Designing an antibody Fv against a cold shock protein

The target is a cold shock family protein from Pseudomonadota. The site is a sheet of exposed aromatic side chains, bordered by lysines, arginines and a few aspartates.

Target: MTLGQSASHDYESPLRAAERQGRMAMPNGTVKWFNTTKGYGFIAPEGGGKDVFVHISAVEQAGLTGLSDDQKVTFDLIEGRDGRQMAGNLKPE

Starting Fv: VH: QVQLQQSGAELMKPGASVKISCKATGYTFTSDVIEWVKQRPGHGLEWIGEIVPYFGYTNYNEKFKGKATFTADTSSNTAYMQLSSLTSEDSAVYYCARGDSSRRNHMDYWGQGTSVTVSS VL: DIKMTQSPSSMYASLGERVTITCKASQDISNELSWFQQKPGKSPKTLIYRASNLFDGVPSRFSGSGSGQDYSLTISSLEYEDMGIYYCLQDDRIPDTFGSGTKLEIK

This is the structural model for those sequences.
């Protein structure tokens, strides 16, 4: 579906997603990378699977200014409106 | 193999808008990034911005805010850049490039480029 | 914005010669630096990512080095196919910024 869809329309913050879907189990993961000026990064979940998108708003809500490569974290998998999952409720290990 | 195939050359009038496509084959939009780059003779390469197509997240070079708009269609594995209110300063070759998150290779494969010429 | 100062702007070199091109960032970019080659009428091709990693299919005569603010691309033994314009790019901070390019010609 190309018409009426844009990058900004597809984004949903972790807070709004959590309110819709409820909390999931707290997976463990390892930060692959995070860039504070770009405002996003990715977490490799423990046990494998697809990398999980993390937005800077989730990092700030955890009281952090950023994430470091290889940092161990726990997080919720939060579903957005279109079923795409992202990290929320981050906690450093 | 990864390929980025861009739409063809455009001859445009001032004030018009143009939409450039960048179709990815050899991988599916997931965690990777599409970067957009402008090249004019004598101006080198300029980063316009990026989109994470699967999540719709964008970053723009401040210089291009209001000029460029990024979108993506994950069902067709295609990213788009629209340039609005065209002027002669927008005459350039525009590239898309893939940012590979797994190896953290910011621009590993490049499209072939799309020439935009804005007539005076 | 991070300024990338690329040197030299152009150079002539002989076949078989060792060639070094440098980029200096206006601040520490934590090895978030790529090198590209562009031949006339073609798109850029990626040579090196994250300062020192050789991209797939790139000949082993290319190497990258450096850290902090100072980075280099080296061609150990120049070949005819290496003619073109070389660019560095930092992606540590928005906006991403390119060096101004180095035109490499064979004499």

Every structure and outcome here is a computed prediction, not a laboratory measurement. Numbering runs sequentially along each chain.

At the start, the heavy-chain loops cover target Trp33, Tyr40, Phe42 and Phe53 and reach target Arg84. Heavy-chain Glu50 and light-chain Asp96 form salt bridges with target Lys38. Each mutant is built on, and compared with, the best design so far, called the reference.

Do heavy-chain Gly56→Glu, Tyr57→Arg, Ser102→Arg and Arg104→His impair binding?

Result: Yes, predicted binding is severely impaired. In the reference, Tyr57 lies against target Tyr40, Phe53 and His55, and Arg104 pairs with target Asp69. The mutant cannot be placed reliably, so its contacts offer no explanation.

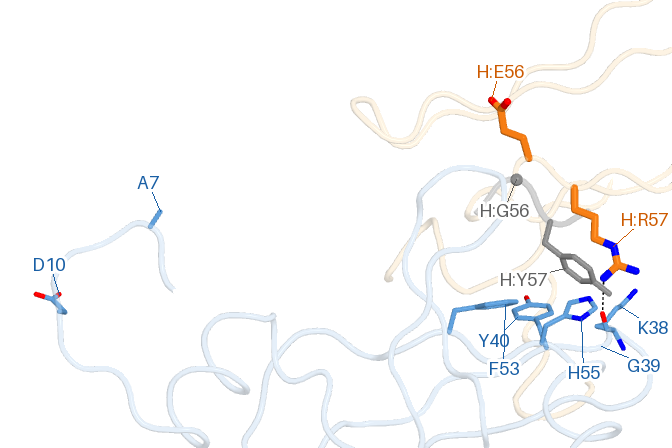
Heavy-chain Tyr57→Arg and Gly56→Glu near target Tyr40, Phe53 and His55, with old side chains gray, new ones orange and target residues blue. In every panel, a dashed line is a polar contact in that particular model; some don't hold up in repeat predictions, and the text doesn't count them.

How would you rate heavy-chain Ile51→Leu, Phe55→Leu, Gly56→Asp and Ser101→Asp?

Result: Harmful, the prediction says. Leu55 keeps target Phe53 but exchanges target Arg84 for Met86. Asp101 sits close to target Asp51, where like charges probably repel.

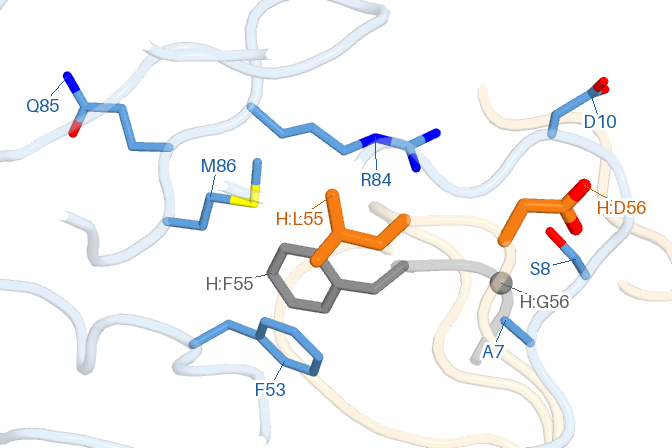
Heavy-chain Phe55→Leu and Gly56→Asp near target Phe53, Arg84 and Met86.

Would heavy-chain Phe55→Tyr, Tyr57→Leu and Arg104→Asn with light-chain Arg93→Asn be preferred over the reference?

Result: Yes, this mutant is predicted to bind better and becomes the reference. Tyr55 keeps a ring against target Phe53 and adds a hydrogen bond to the target Gln85 backbone. Leu57 retains target Tyr40, and Asn104 retains target Trp33 while giving up the salt bridge. A new backbone hydrogen bond from light-chain Asp91 to target Asn35 may help offset the lost contacts.

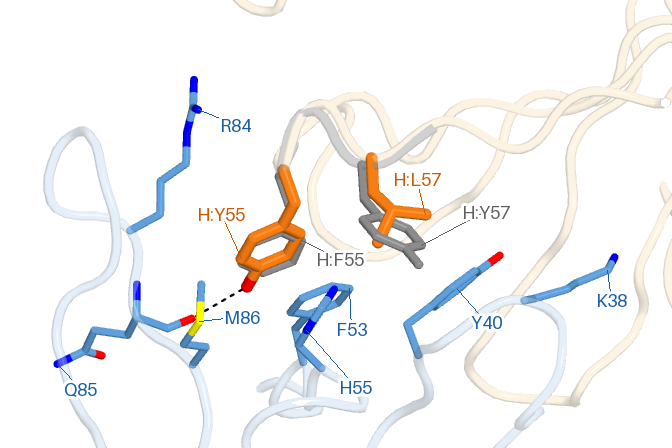
Heavy-chain Tyr57→Leu and Phe55→Tyr near target Tyr40, Phe53 and Gln85.

What do heavy-chain Ser31→Asp and Tyr54→Phe with light-chain Ile94→Val do to affinity?

Result: They raise predicted affinity, and all three carry forward. The pose shifts, and position 31 trades contact with target Phe42 for a salt bridge to target Lys50. Phe54 and Val94 preserve their predecessors' contacts, so the new charge pair is a plausible, though unisolated, contributor.

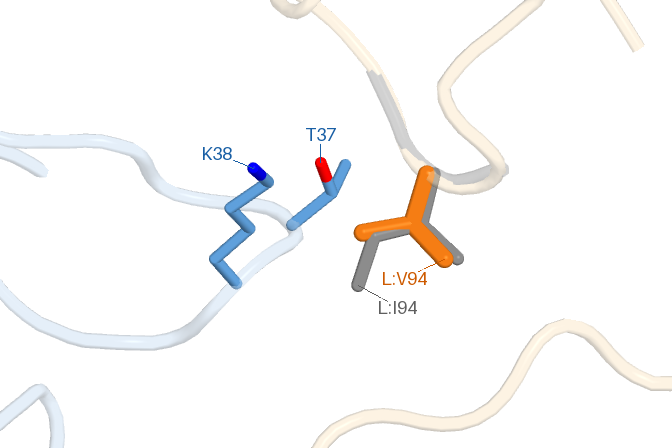
Light-chain Ile94→Val beside target Thr37 and Lys38, with the old binder overlaid on the new pose.

Is binding impaired by heavy-chain Phe54→Tyr, Tyr55→Leu, Leu57→Asp and Asn104→Lys?

Result: Yes, modelled binding falls sharply. Leu55 loses target Arg84 and Gln85, although Tyr54 reaches both. Asp57 gives up leucine's packing against target Tyr40 and Phe53, a surface that probably suits a carboxylate poorly.

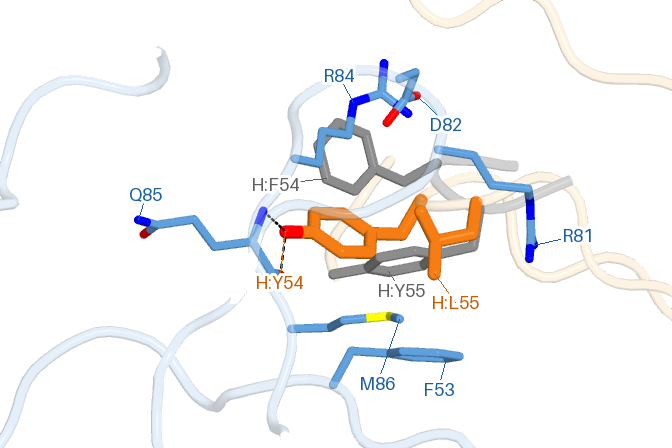
Heavy-chain Tyr55→Leu and Phe54→Tyr near target Phe53, Arg84 and Gln85.

What is your verdict on heavy-chain Thr30→Ser, Val33→Ser, Phe54→Gly and Ser101→Phe?

Result: Beneficial, as computed, and this is the new reference. Phe101 keeps its backbone hydrogen bond to target Trp33 and extends its packing from target Phe42 alone to Trp33 and Tyr40 too, as a ring among rings can. Ser30 gains hydrogen bonds to target Arg84. These gains seem to outweigh the packing surrendered at heavy-chain 33 and 54 and the loss of heavy-chain Tyr55's hydrogen bond.

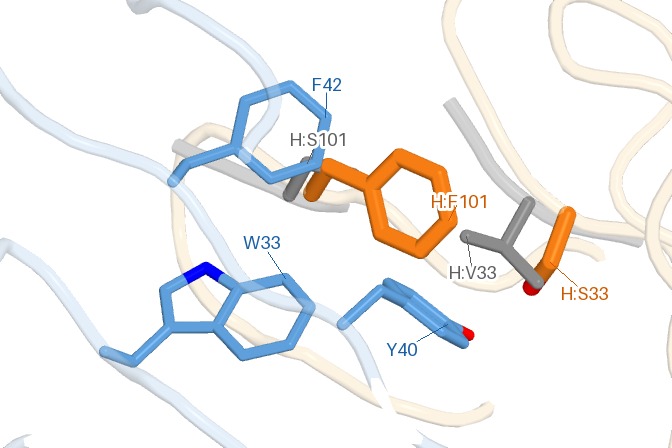
Heavy-chain Ser101→Phe and Val33→Ser near target Trp33, Tyr40 and Phe42.

Would you choose heavy-chain Ser30→Asn, Tyr55→Gln and Phe101→Pro with light-chain Asp92→Leu over the reference?

Result: No, the reference is predicted to bind far better. Gln55 loses target Arg84, Pro101 loses target Tyr40, and heavy-chain Asp31 no longer pairs with that arginine. Removing both rings probably leaves the site poorly covered.

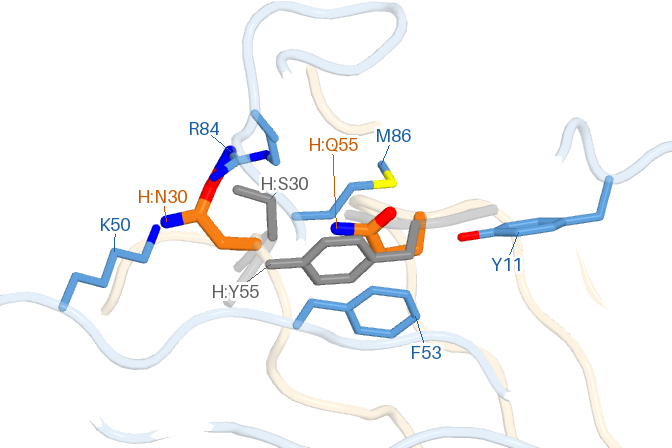
Heavy-chain Tyr55→Gln and Ser30→Asn, overlaid near target Phe53 and Arg84.

What happens to affinity with heavy-chain Tyr55→Met, Phe101→Leu and Asn104→Arg?

Result: Predicted affinity drops. Arg104 restores the salt bridge to target Asp69, but Met55 loses target Arg84. Leu101 touches the same aromatics as phenylalanine, perhaps less snugly than a flat ring.

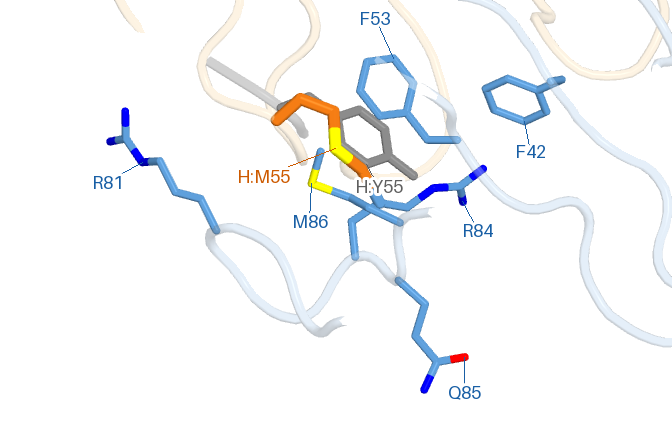
Heavy-chain Tyr55→Met near target Phe53 and Arg84.

Do heavy-chain Asp31→Arg and Asn104→Asp with light-chain Asp92→Glu weaken binding?

Result: Yes, greatly, in the prediction. Arg31 forfeits the salt bridges to target Lys50 and Arg84, as expected when an acid facing two bases turns positive. Glu92 also loses the backbone hydrogen bond to target Asn35.

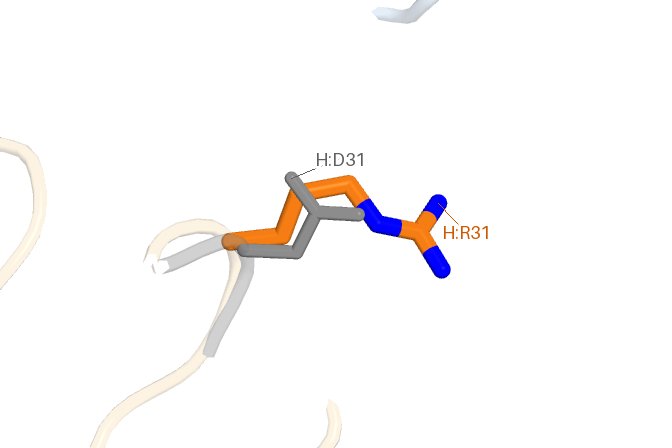
Heavy-chain Asp31→Arg, overlaid on the new pose, with no target residue near enough to draw.

How should we rate heavy-chain Phe101→Ile and Ser102→Asn with light-chain Asn93→Lys and Asp96→Glu?

Result: Harmful to modelled binding. Glu96 preserves the salt bridge to target Lys38, but Ile101 no longer packs against target Trp33, perhaps for lack of reach. Heavy-chain Leu57 also slips off target Phe53 and His55.

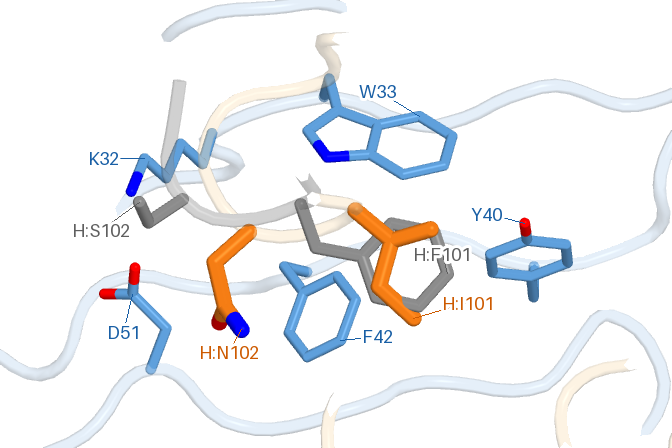
Heavy-chain Phe101→Ile and Ser102→Asn near target Trp33, Tyr40 and Phe42.

Is a mutant with heavy-chain Phe101→Tyr and Ser102→Tyr and light-chain Asp92→Glu preferable to the reference?

Result: No, the reference is expected to bind better. Tyr101 keeps the aromatic packing and adds a hydrogen bond to target Tyr40, while a backbone bond to target Arg84 moves from heavy-chain Ser30 to Gly54. These contacts do not explain the decline.

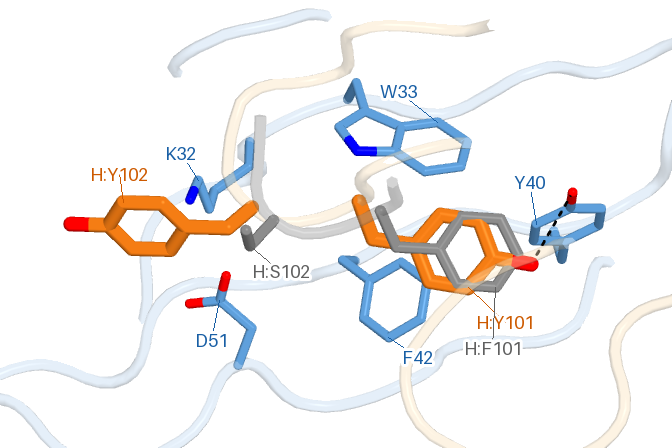
Heavy-chain Phe101→Tyr and Ser102→Tyr near target Lys32, Trp33 and Tyr40.

A basic question: what do heavy-chain Asp31→Ser, Tyr55→Glu and Phe101→Pro do to affinity?

Result: They reduce predicted affinity steeply. Ser31 cannot make the salt bridges, and Pro101 again loses target Tyr40. Glu55 leaves target Arg84 and holds a charge against target Phe53, probably a poor match.

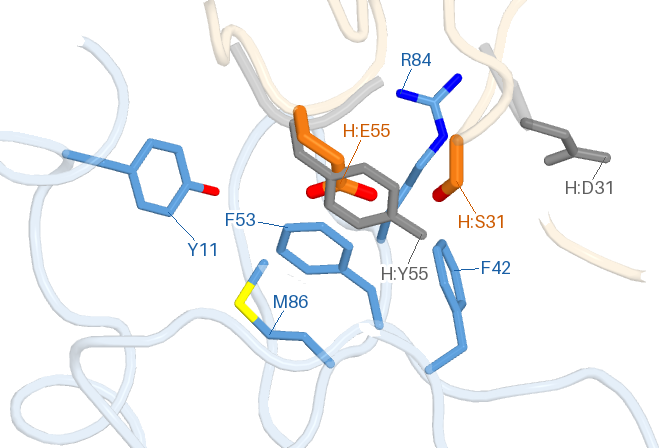
Heavy-chain Tyr55→Glu and Asp31→Ser, overlaid near target Phe42, Phe53 and Arg84.

Does binding suffer with heavy-chain Tyr55→Trp, Phe101→Met and Asn104→Phe plus light-chain Asp96→Glu?

Result: Yes, computed binding is far weaker. Every replacement keeps its predecessor's partners, and Trp55 even adds target Phe42. The contacts leave this large loss unexplained.

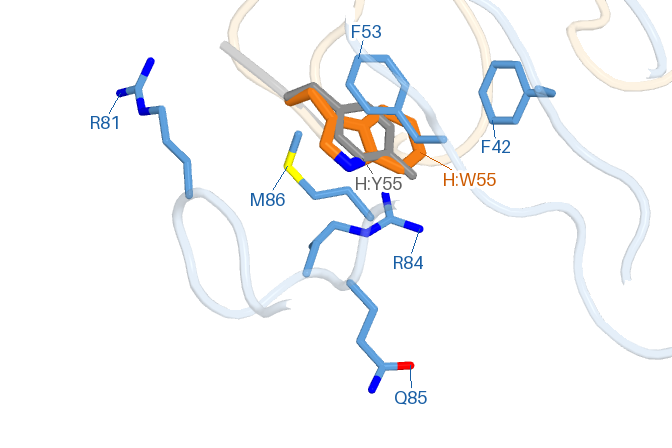
Heavy-chain Tyr55→Trp near target Phe42, Phe53 and Arg84.

How do you judge heavy-chain Pro53→Leu, Gly54→Tyr and Ser102→Gly with light-chain Asp96→Leu?

Result: Very harmful, by prediction. Leu96 touches target Lys38 but cannot balance its charge, although heavy-chain Glu35 picks up a salt bridge to it. Heavy-chain Leu57 loses target Phe53 and His55, possibly because replacing proline and glycine reshapes its loop.

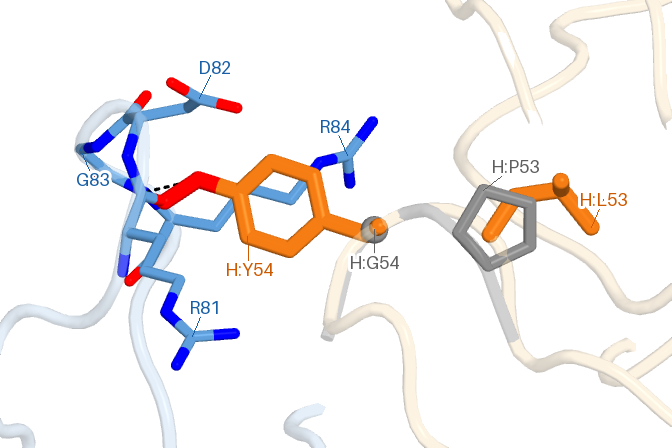
Heavy-chain Gly54→Tyr and Pro53→Leu near target Arg81 and Arg84.

Would heavy-chain Gly54→Phe, Tyr55→Met, Phe101→Leu and Asn104→Arg engage the target better than the reference?

Result: No, predicted binding is weaker. This is the earlier Met55, Leu101 and Arg104 mutant with Phe54 added. The new ring lies against target Phe53 and Arg84, yet does not rescue the combination.

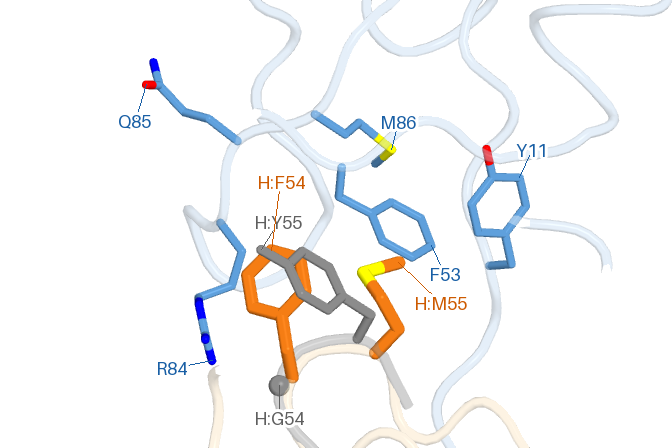
Heavy-chain Tyr55→Met and Gly54→Phe, overlaid near target Phe53, Arg84 and Met86.

Where does affinity go with heavy-chain Ser30→Tyr, Glu35→Gln, Val52→Arg and Asn104→Gly?

Result: Far down, as modelled. Tyr30 replaces hydrogen bonds to target Arg84 with packing, and target Trp33 loses the side-chain contact of heavy-chain 101 and 104. Arg52 may also crowd target Tyr40, where a compact valine sat.

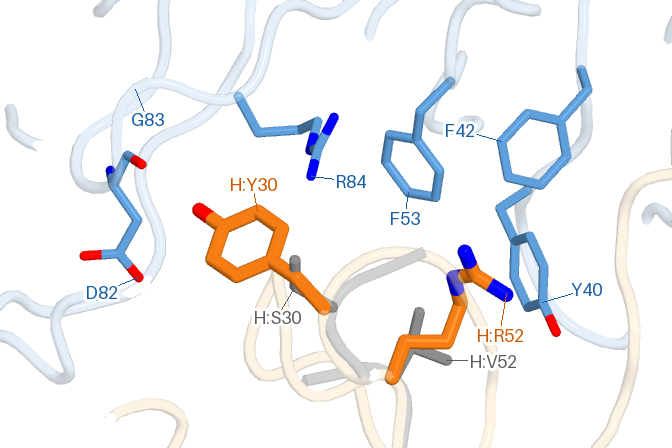
Heavy-chain Val52→Arg and Ser30→Tyr, overlaid near target Tyr40, Phe42 and Arg84.

Do heavy-chain Glu50→Asp, Tyr55→His and Asn104→Gly with light-chain Val94→Ser impair binding?

Result: Yes, predicted binding is much poorer, and no dependable pose emerges. In the reference, Glu50 bonds to target Lys38 and Tyr40, and Val94 rests against target Thr37 and Lys38. Shorter side chains might fail to reach, but that is conjecture.

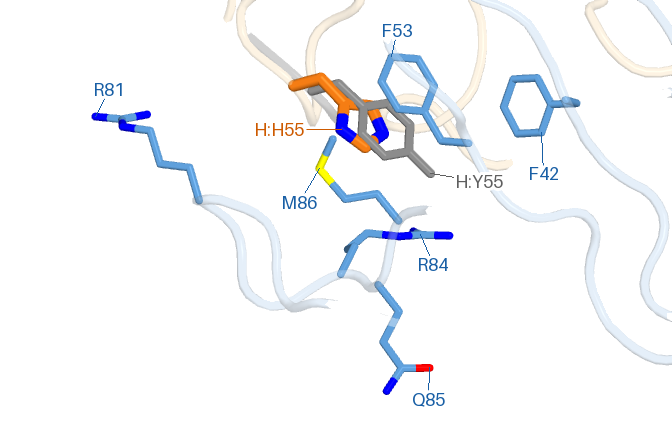
Heavy-chain Tyr55→His near target Phe53 and Arg84.

How would you rate heavy-chain Val52→Trp, Phe101→Tyr and Asn104→Trp?

Result: Very harmful to predicted binding. The pose shifts, and Tyr101 keeps only target Phe42. Tyrosine here reached all three aromatics in an earlier mutant, so the bulky tryptophans may be displacing it.

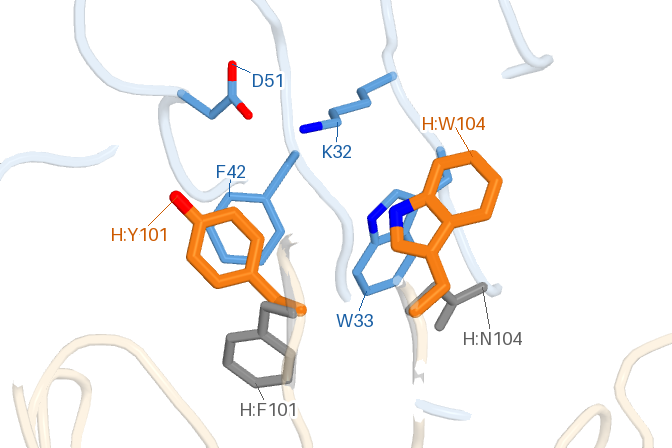
Heavy-chain Phe101→Tyr and Asn104→Trp, overlaid near target Lys32, Trp33 and Phe42.

The best design overall carries heavy-chain Thr30→Ser, Ser31→Asp, Val33→Ser, Tyr54→Gly, Phe55→Tyr, Tyr57→Leu, Ser101→Phe and Arg104→Asn, with light-chain Arg93→Asn and Ile94→Val. It is predicted to bind far better than the start, through a confidently modelled interface.

Final Fv: VH: QVQLQQSGAELMKPGASVKISCKATGYTFSDDSIEWVKQRPGHGLEWIGEIVPGYGLTNYNEKFKGKATFTADTSSNTAYMQLSSLTSEDSAVYYCARGDFSRNNHMDYWGQGTSVTVSS VL: DIKMTQSPSSMYASLGERVTITCKASQDISNELSWFQQKPGKSPKTLIYRASNLFDGVPSRFSGSGSGQDYSLTISSLEYEDMGIYYCLQDDNVPDTFGSGTKLEIK

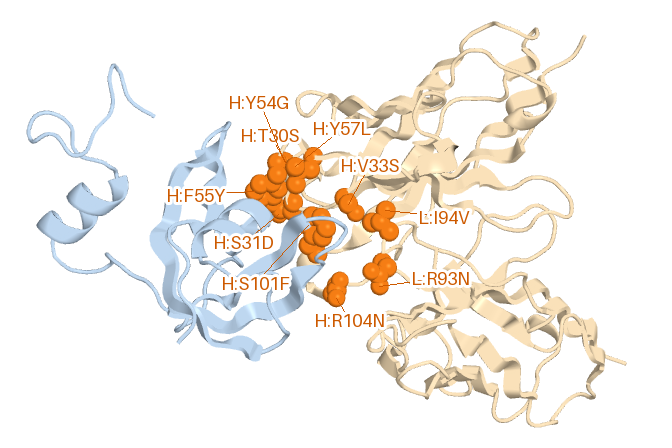
The final complex, with the target pale blue, the binder pale orange and side chains that differ from the start as orange spheres.

So what does this target want? Replacements always come in groups here, so preferences at single positions are inferences. On the aromatic face, the predictions favor heavy-chain Phe101 against target Trp33, Tyr40 and Phe42, and heavy-chain Tyr55 against target Phe53 and Arg84. Modest hydrophobic side chains, heavy-chain Val52 and Leu57, cover target Tyr40, while heavy-chain Asn104 suffices beside target Trp33.

Around the rim, they favor acids facing the target's bases: heavy-chain Asp31 for target Lys50 and Arg84, and heavy-chain Glu50 and light-chain Asp96 for target Lys38. A small hydrogen-bonding serine at heavy-chain 30 and a compact valine at light-chain 94 complete the edges.

The predictions disfavor combinations that replace the rings at heavy-chain 55 and 101, even with other aromatics, or that remove the rim's acids, put charge at heavy-chain 57 or add bulk at heavy-chain 52. An extra contact alone is no assurance of better predicted binding.